# Fitting a helical minibinder to a bacterial prolyl isomerase

A phenylalanine sits on a loop of bacterial peptidyl-prolyl cis-trans isomerase C, offering a broad, oily ring to pack against. It is the landmark of the site where a 77-residue minibinder meets this target. Every structure and binding outcome here comes from prediction, and nothing has been measured.

Target sequence: MKASARHILVKDEELCKKIKQTIEFGADFAALAKKYSLCSSAERGGELGVFRKGMMVKEFDDVVFTLPTKILHGPVKSCFGFHLIEILHRENT

Starting binder: SPEVEIVLRFLIDMLVAYLRHEGSKVDTDKVLRITSPRGALDILLAIRDDVPDPEVFNYLLSAFSNLVEDDEAEAND

Structure prediction before any mutation:
Amino acid sequence: MKASARHILVKDEELCKKIKQTIEFGADFAALAKKYSLCSSAERGGELGVFRKGMMVKEFDDVVFTLPTKILHGPVKSCFGFHLIEILHRENT
Amino acid sequence: SPEVEIVLRFLIDMLVAYLRHEGSKVDTDKVLRITSPRGALDILLAIRDDVPDPEVFNYLLSAFSNLVEDDEAEAND
Repeated sequence: MKASARHILVKDEELCKKIKQTIEFGADFAALAKKYSLCSSAERGGELGVFRKGMMVKEFDDVVFTLPTKILHGPVKSCFGFHLIEILHRENT
Repeated sequence: SPEVEIVLRFLIDMLVAYLRHEGSKVDTDKVLRITSPRGALDILLAIRDDVPDPEVFNYLLSAFSNLVEDDEAEAND
């Protein structure tokens, strides 16, 4: 099973919630990823590419392979901080 | 394996985000250029003193080790 996603990583939970709310009211995910995300994927609007189930960090992988596509998920906590995740595509298998 | 490369990039991004946030003197641009799971594992072990949080260190150690196994599994039945 393969999927593609984009994400934003920040250290502060309240910032993560504020970014989520801002996107839900119409702001561009990619622009906020470029502005706030701690990951180098920020340069690509948070896009990660295509990966298989079980290959990413558990908390991230569970969201990508179990929750609905094309809606914004998070804050998702990992030991690295707080993620906002949007699943762009997932195989139906 | 293209999926190994994507997961490797994700894990390296997580390591670099941690190092930059902690103010580490590690050359994070060199870390970002790592292209193999074995290279990532080697650098993590070499910079252990710069990753003092055991939850972060042990997670990355396990994740890079598993990715080394996935990358080298082409000889596995």

The binder uses its first and fourth helices. On helix 1, Glu3 pairs with the target's Lys2 and Arg52, Phe10 nestles among mostly hydrophobic side chains, and Asp13 hydrogen bonds to the target's Ser40. On helix 4, Val56, Tyr59 and Leu60 gather around that loop phenylalanine, the target's Phe80. Every substitution below is in the binder, and each candidate is built on, and compared with, the best design so far.

## Where helix 1 crosses a strand

The modeled complex suggests that Ile6→Thr tightens binding relative to the starting design. Isoleucine lies against Gly49, Val50 and Phe51 on a target strand. Threonine keeps those contacts with a smaller side chain and adds a hydrogen bond to the Val50 backbone, so either size or polarity could be helping. Thr6 is carried forward.

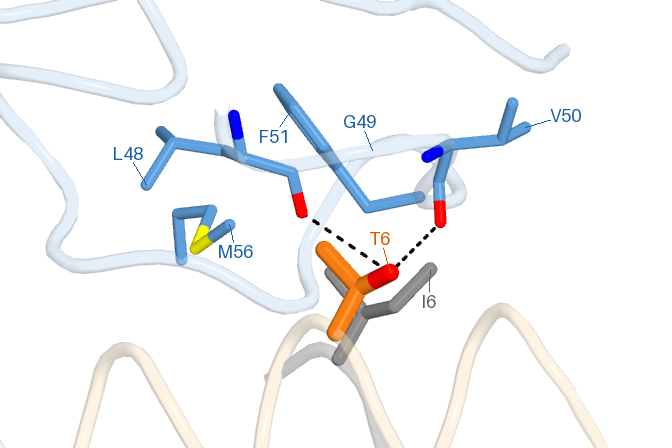
Ile6→Thr beside Gly49, Val50 and Phe51, with the old side chain in gray, the new one in orange and target residues in blue. In every panel, a dashed line is a polar contact in that particular model; some don't hold up in repeat predictions, and the text doesn't count them.

Under Thr6→Val, predicted affinity hardly moves. Valine has nearly the shape of threonine but no hydroxyl, so it gives up the hydrogen bond while adding contact with the target's Leu48. This suggests that a small, branched shape matters more here than the bond itself. Thr6 stays.

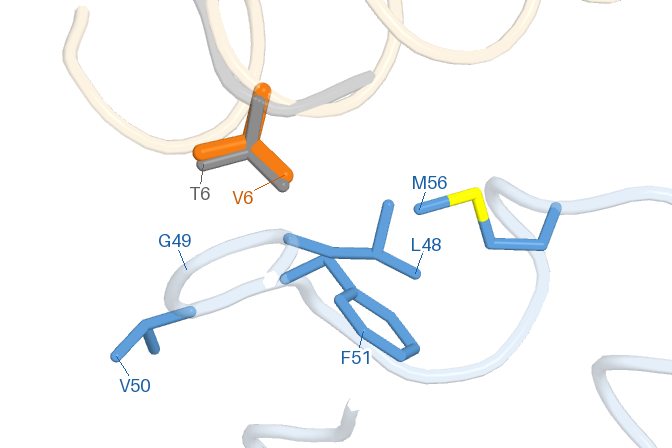
Thr6→Val along the target's Leu48, Gly49, Val50 and Phe51.

## The hydrophobic center and its edges

Leu60→Arg is predicted to reduce affinity sharply. The helix 4 leucine rests on the target's Phe80, whereas arginine reaches toward target Val57 and the Met55 backbone. The binder settles differently: its Val56 and Tyr59 lose contacts, and its Pro52 now meets the target's Cys79 and Phe80. A long, charged side chain seems to disrupt this oily cluster.

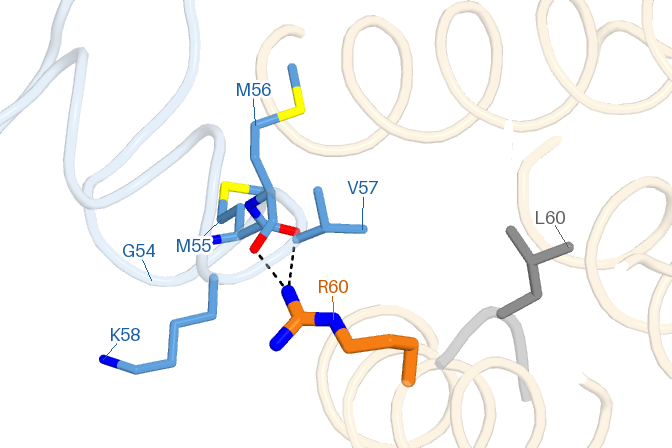
Leu60→Arg near the target's Met55 and Val57, with the old binder laid onto the new pose.

The computed effect of Phe10→Trp is roughly neutral for binding. Both rings reach from helix 1 to the target's His7, Leu48, Met56, Val57 and Phe60. The pocket apparently has room for the larger aromatic but offers it no new partner, and Phe10 is kept.

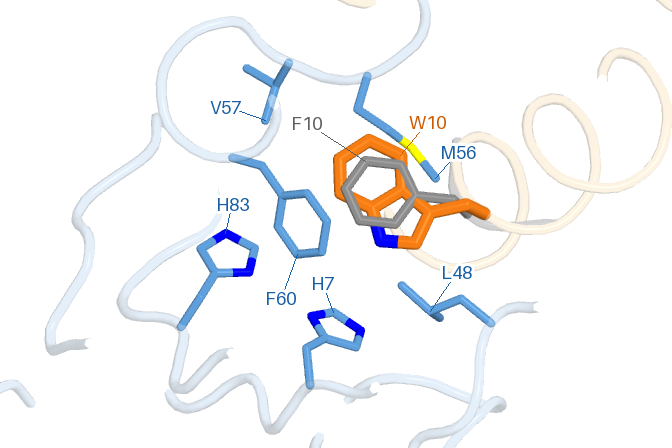
Phe10→Trp among the target's His7, Leu48, Met56, Val57 and Phe60.

The Leu15→Ile candidate shows essentially no change in predicted affinity. Either side chain at this helix 1 position only grazes the target's Phe80, so the swap probably has little to act on. Leucine remains.

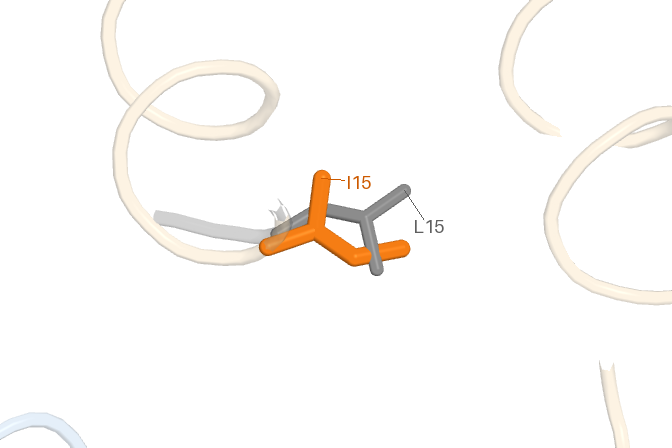
Leu15→Ile, with no target residue close enough to be drawn.

Modeling suggests that Ala17→Arg loosens binding considerably. Alanine, late in helix 1, touches the target's Leu38, and arginine extends to Leu9 and Lys11 as well. More contact need not be better contact: placing a positive charge beside leucines and a lysine plausibly costs more than the packing returns.

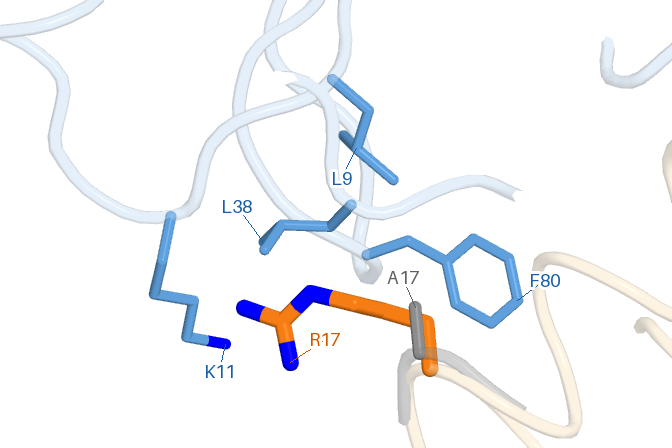
Ala17→Arg beside the target's Leu9, Lys11 and Leu38.

With Leu67→Met, expected affinity stays about level. The helix 4 leucine only brushes the target's Met55, and the more flexible methionine finds no lasting partner. The position looks peripheral, and the substitution is not kept.

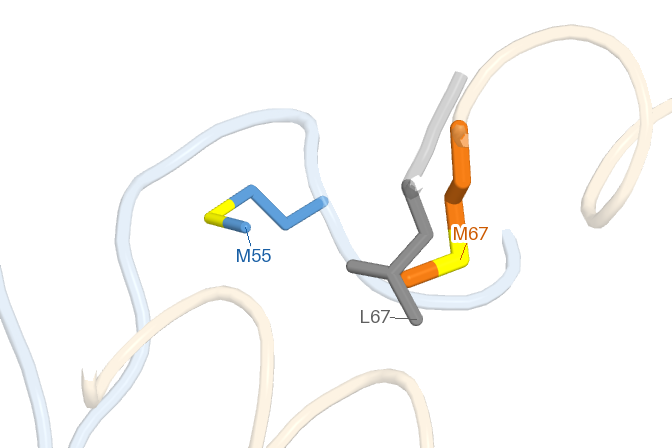
Leu67→Met near the target's Met55.

Leu60→Phe is predicted to lower affinity. The new ring still meets the target's Phe80, as leucine does, but the binder's Val56 loses its own contact with that residue. The bulkier side chain may crowd its neighbor out, so hydrophobicity alone does not seem enough here.

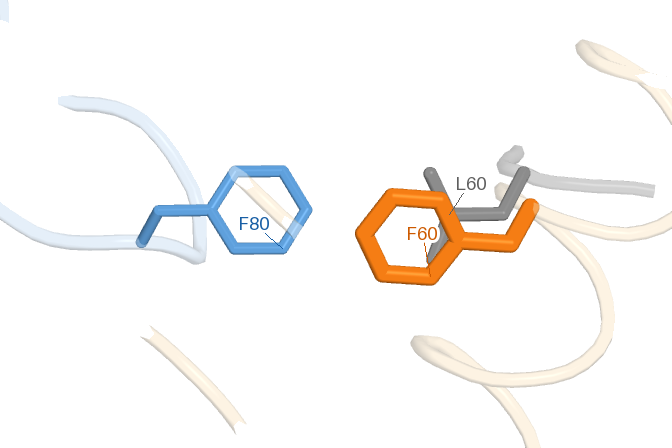
Leu60→Phe against the target's Phe80.

Pro2→Ile + His21→Ala comes out about neutral for modeled binding. At the start of helix 1, either residue at position 2 just skims the target's Val50. At the far end, alanine gives up most of histidine's contact with target Lys11, and in between the binder's Phe10 loses touch with target Phe60. Both ends appear tolerant, though opposing effects could cancel. Neither substitution is retained.

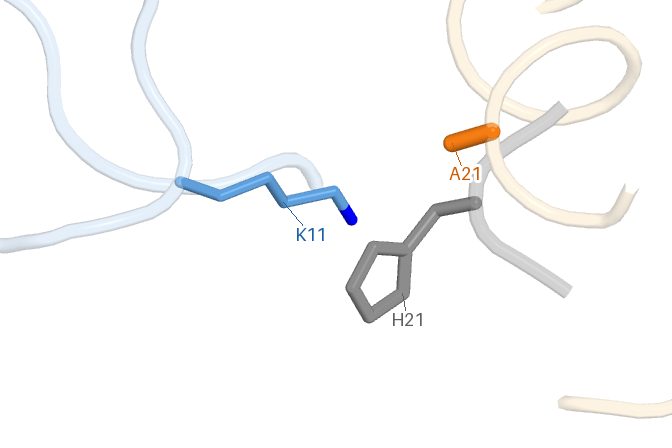
His21→Ala beside the target's Lys11.

For Met14→Val, the prediction is no real change in affinity. Methionine spans from helix 1 to the target's Leu9 and Phe80, while the shorter valine keeps only Phe80. The binder's Phe10 picks up contact with target His83, which may offset the loss. Met14 stays.

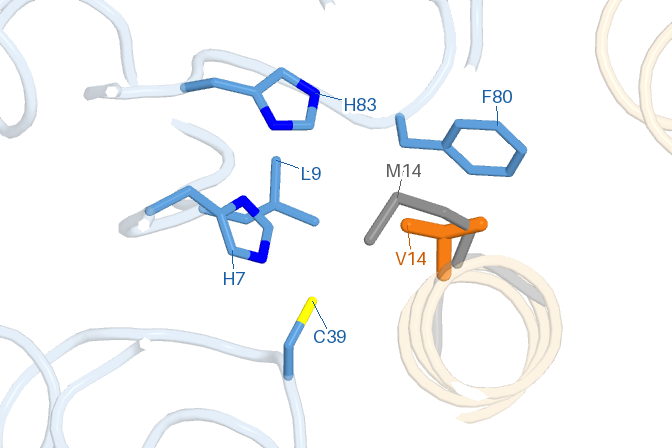
Met14→Val near the target's Leu9, Phe80 and His83.

## Helix 1 between the methionines and the serines

The modeled complex points to tighter binding with Val7→Ala. Valine touches both Met55 and Met56 on a target loop, and alanine touches only Met55. Meanwhile, the binder's Tyr59 gains a hydrogen bond to the target's Met56 backbone. Trimming helix 1 may let this loop settle better against helix 4. Ala7 joins Thr6 in the best design so far.

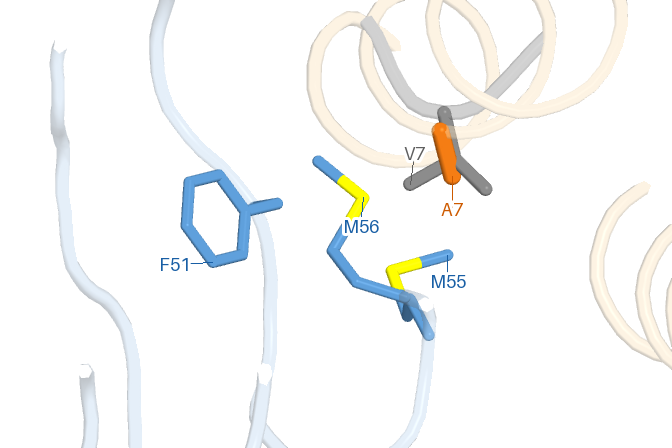
Val7→Ala beside the target's Phe51, Met55 and Met56.

Under Asp13→Leu, computed affinity moves downward. Aspartate hydrogen bonds to both the side chain and the backbone of the target's Ser40. Leucine lies against target Cys39, Ser40 and Ser41 but can make neither bond, and the binder's Thr6 also loses a hydrogen bond it now makes to the target's Leu48 backbone. Extra packing seems a poor trade for a polar anchor.

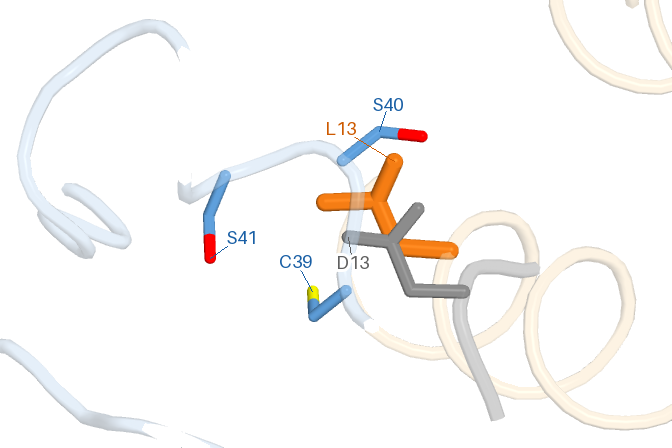
Asp13→Leu against the target's Cys39, Ser40 and Ser41.

Thr6→Lys is predicted to weaken binding. Threonine fits along the target strand from Leu48 to Phe51, hydrogen bonding to its backbone, while lysine only touches Val50. The binder's Asp13 gains a salt bridge to target Arg44 but loses its bond to the Ser40 backbone. A long, charged side chain probably cannot tuck in as threonine and valine do.

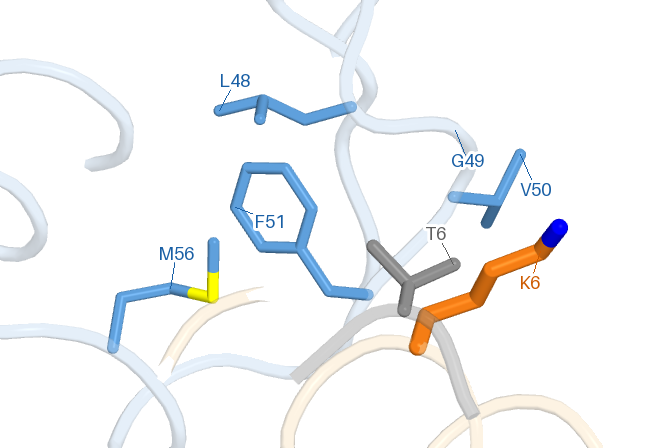
Thr6→Lys along the target strand from Leu48 to Phe51.

The predicted effect of Val4→Ile + Leu11→Asn is strongly favorable for binding. Position 4 makes only glancing contact with the target's Met55, before and after. At position 11, an equally marginal leucine gives way to an amide that hydrogen bonds to the Met55 backbone. Elsewhere, the binder's Tyr59 trades its bond to target Met56 for packing, and its Glu55 comes near the like-charged target Glu59. The Asn11 bond is a plausible source of the gain, but neither substitution is tested alone. Both are carried forward.

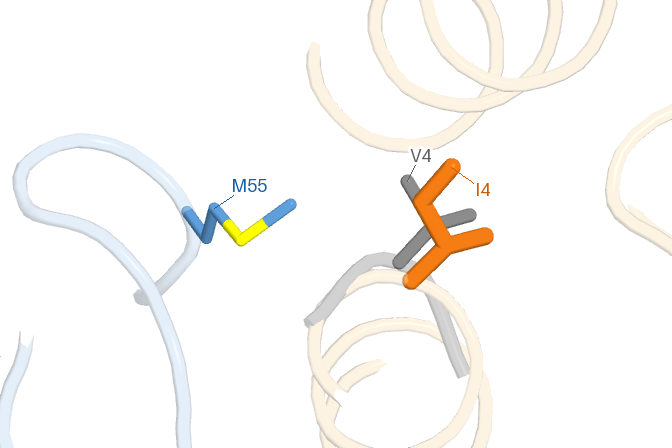
Val4→Ile near the target's Met55.

The Met14→Ile candidate shows a large loss in predicted affinity. Isoleucine keeps the target's Phe80 and loses Leu9, just as the tolerated valine does, so these contacts do not explain the difference. The two are tried in different versions of the binder, which may matter.

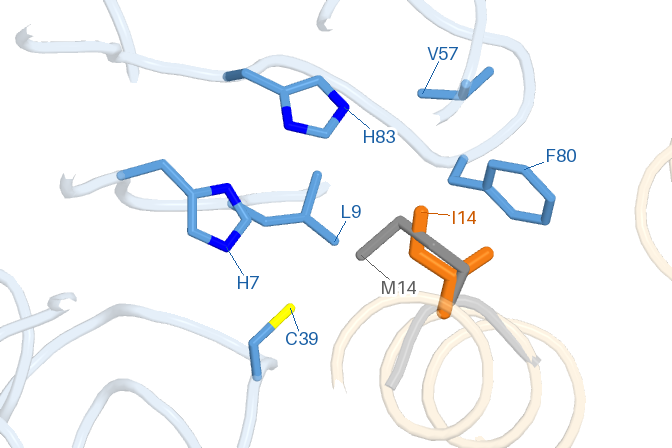
Met14→Ile among the target's His7, Leu9, Cys39 and Phe80.

Modeling indicates that Glu3→Asp + Thr6→Glu loosens binding greatly. The shorter acid at position 3 swaps a salt bridge with target Lys2 for one with Arg52 and no longer reaches Val50 or Phe51. Glutamate at position 6 loses threonine's backbone bonds and, like lysine, touches only target Val50. The binder's Asp13 also loses its bonds to target Ser40. Helix 1 appears less well seated, though the blame cannot be divided between the substitutions.

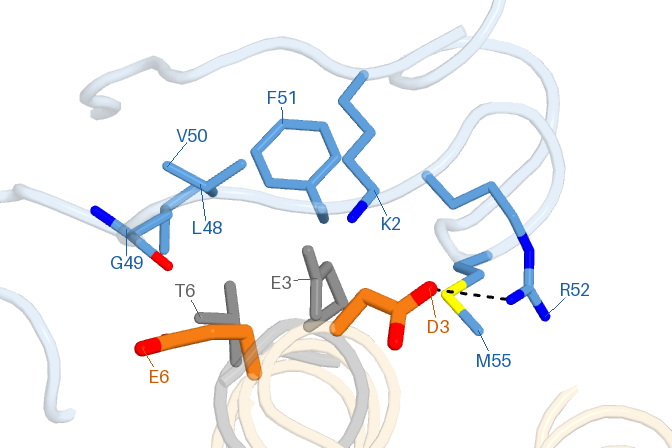
Glu3→Asp + Thr6→Glu near the target's Lys2, Val50, Phe51 and Arg52.

Under Asp13→Leu, now in the binder carrying Ile4 and Asn11, expected affinity falls steeply. Leucine again replaces the hydrogen bonds to target Ser40 with packing alone. The binder's Thr6 lets go of target Leu48, and its Phe10 of target His7. Added contacts from binder Glu3 and Met14 evidently do not make up for this.

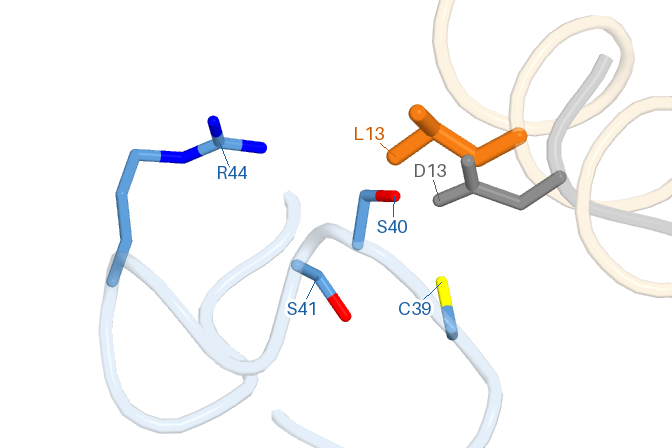
Asp13→Leu beside the target's Cys39, Ser40, Ser41 and Arg44.

Asp13→Arg is predicted to reduce affinity. Arginine keeps a hydrogen bond to the target's Ser40 but loses the one to its backbone, and it brings a positive charge close to target Arg44. As with leucine, the binder's Thr6 loses its hold on target Leu48. The shared pattern suggests that aspartate's grip on the backbone helps position the whole helix.

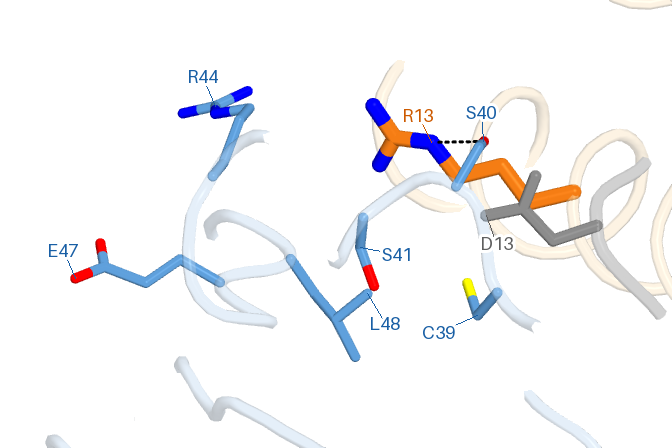
Asp13→Arg near the target's Cys39, Ser40, Ser41 and Arg44.

## Helix 4 at the methionine loop

Tyr59→Trp is about neutral for predicted binding. Tyrosine lies against the target's Met56, Val57 and Phe80 and hydrogen bonds to the Val57 backbone. Tryptophan loses that bond but extends its packing to target Met55, apparently an even exchange. Tyr59 is kept.

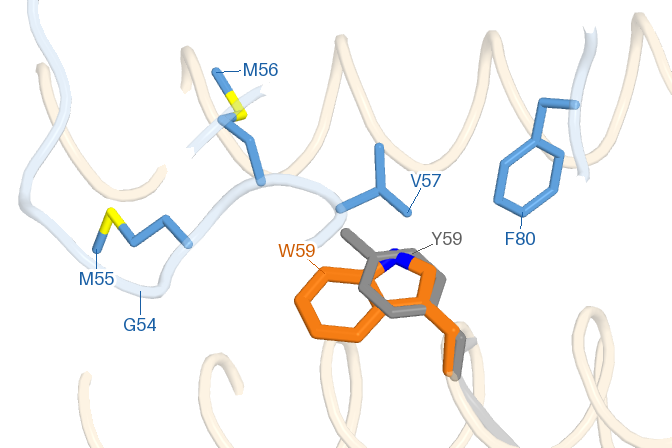
Tyr59→Trp among the target's Met55, Met56, Val57 and Phe80.

## The interface as a whole

The best design overall carries Val4→Ile + Thr6 in place of Ile6, along with Val7→Ala + Leu11→Asn. It is predicted to bind far better than the starting design, and its interface is modeled with confidence.

Final binder: SPEIETALRFNIDMLVAYLRHEGSKVDTDKVLRITSPRGALDILLAIRDDVPDPEVFNYLLSAFSNLVEDDEAEAND

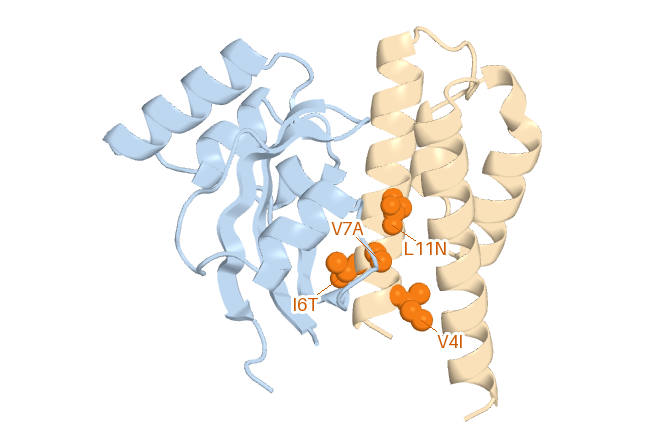
The final complex, with the target in pale blue, the binder in pale orange and side chains that differ from the start as orange spheres.

The predictions favor a hydrophobic center held in place by short polar side chains. In that center, binder position 10 suits an aromatic ring, either phenylalanine or tryptophan. The binder's Met14, Tyr18, Val56, Tyr59 and Leu60 surround the target's Phe80. Position 59 also accepts tryptophan, but position 60 prefers leucine to phenylalanine or arginine, and methionine is the safest choice at 14.

Along helix 1, the models favor threonine or valine at position 6 against the target strand, a small alanine at 7 beside the methionine loop, and aspartate at 13 to hold the target's Ser40. Asn11, which bonds to the target's Met55 backbone, is favored together with Ile4. At the edge, the binder's Glu3 and Asp70 form salt bridges with the target's Lys2 and Arg52, respectively, while binder positions 2, 15, 21 and 67 seem indifferent to the changes tried.

The predictions argue against long, charged side chains at binder positions 6, 17 and 60, and against giving up Asp13 for something oily or positive. On this surface, they tend to favor a compact side chain that fits over a larger one that touches more.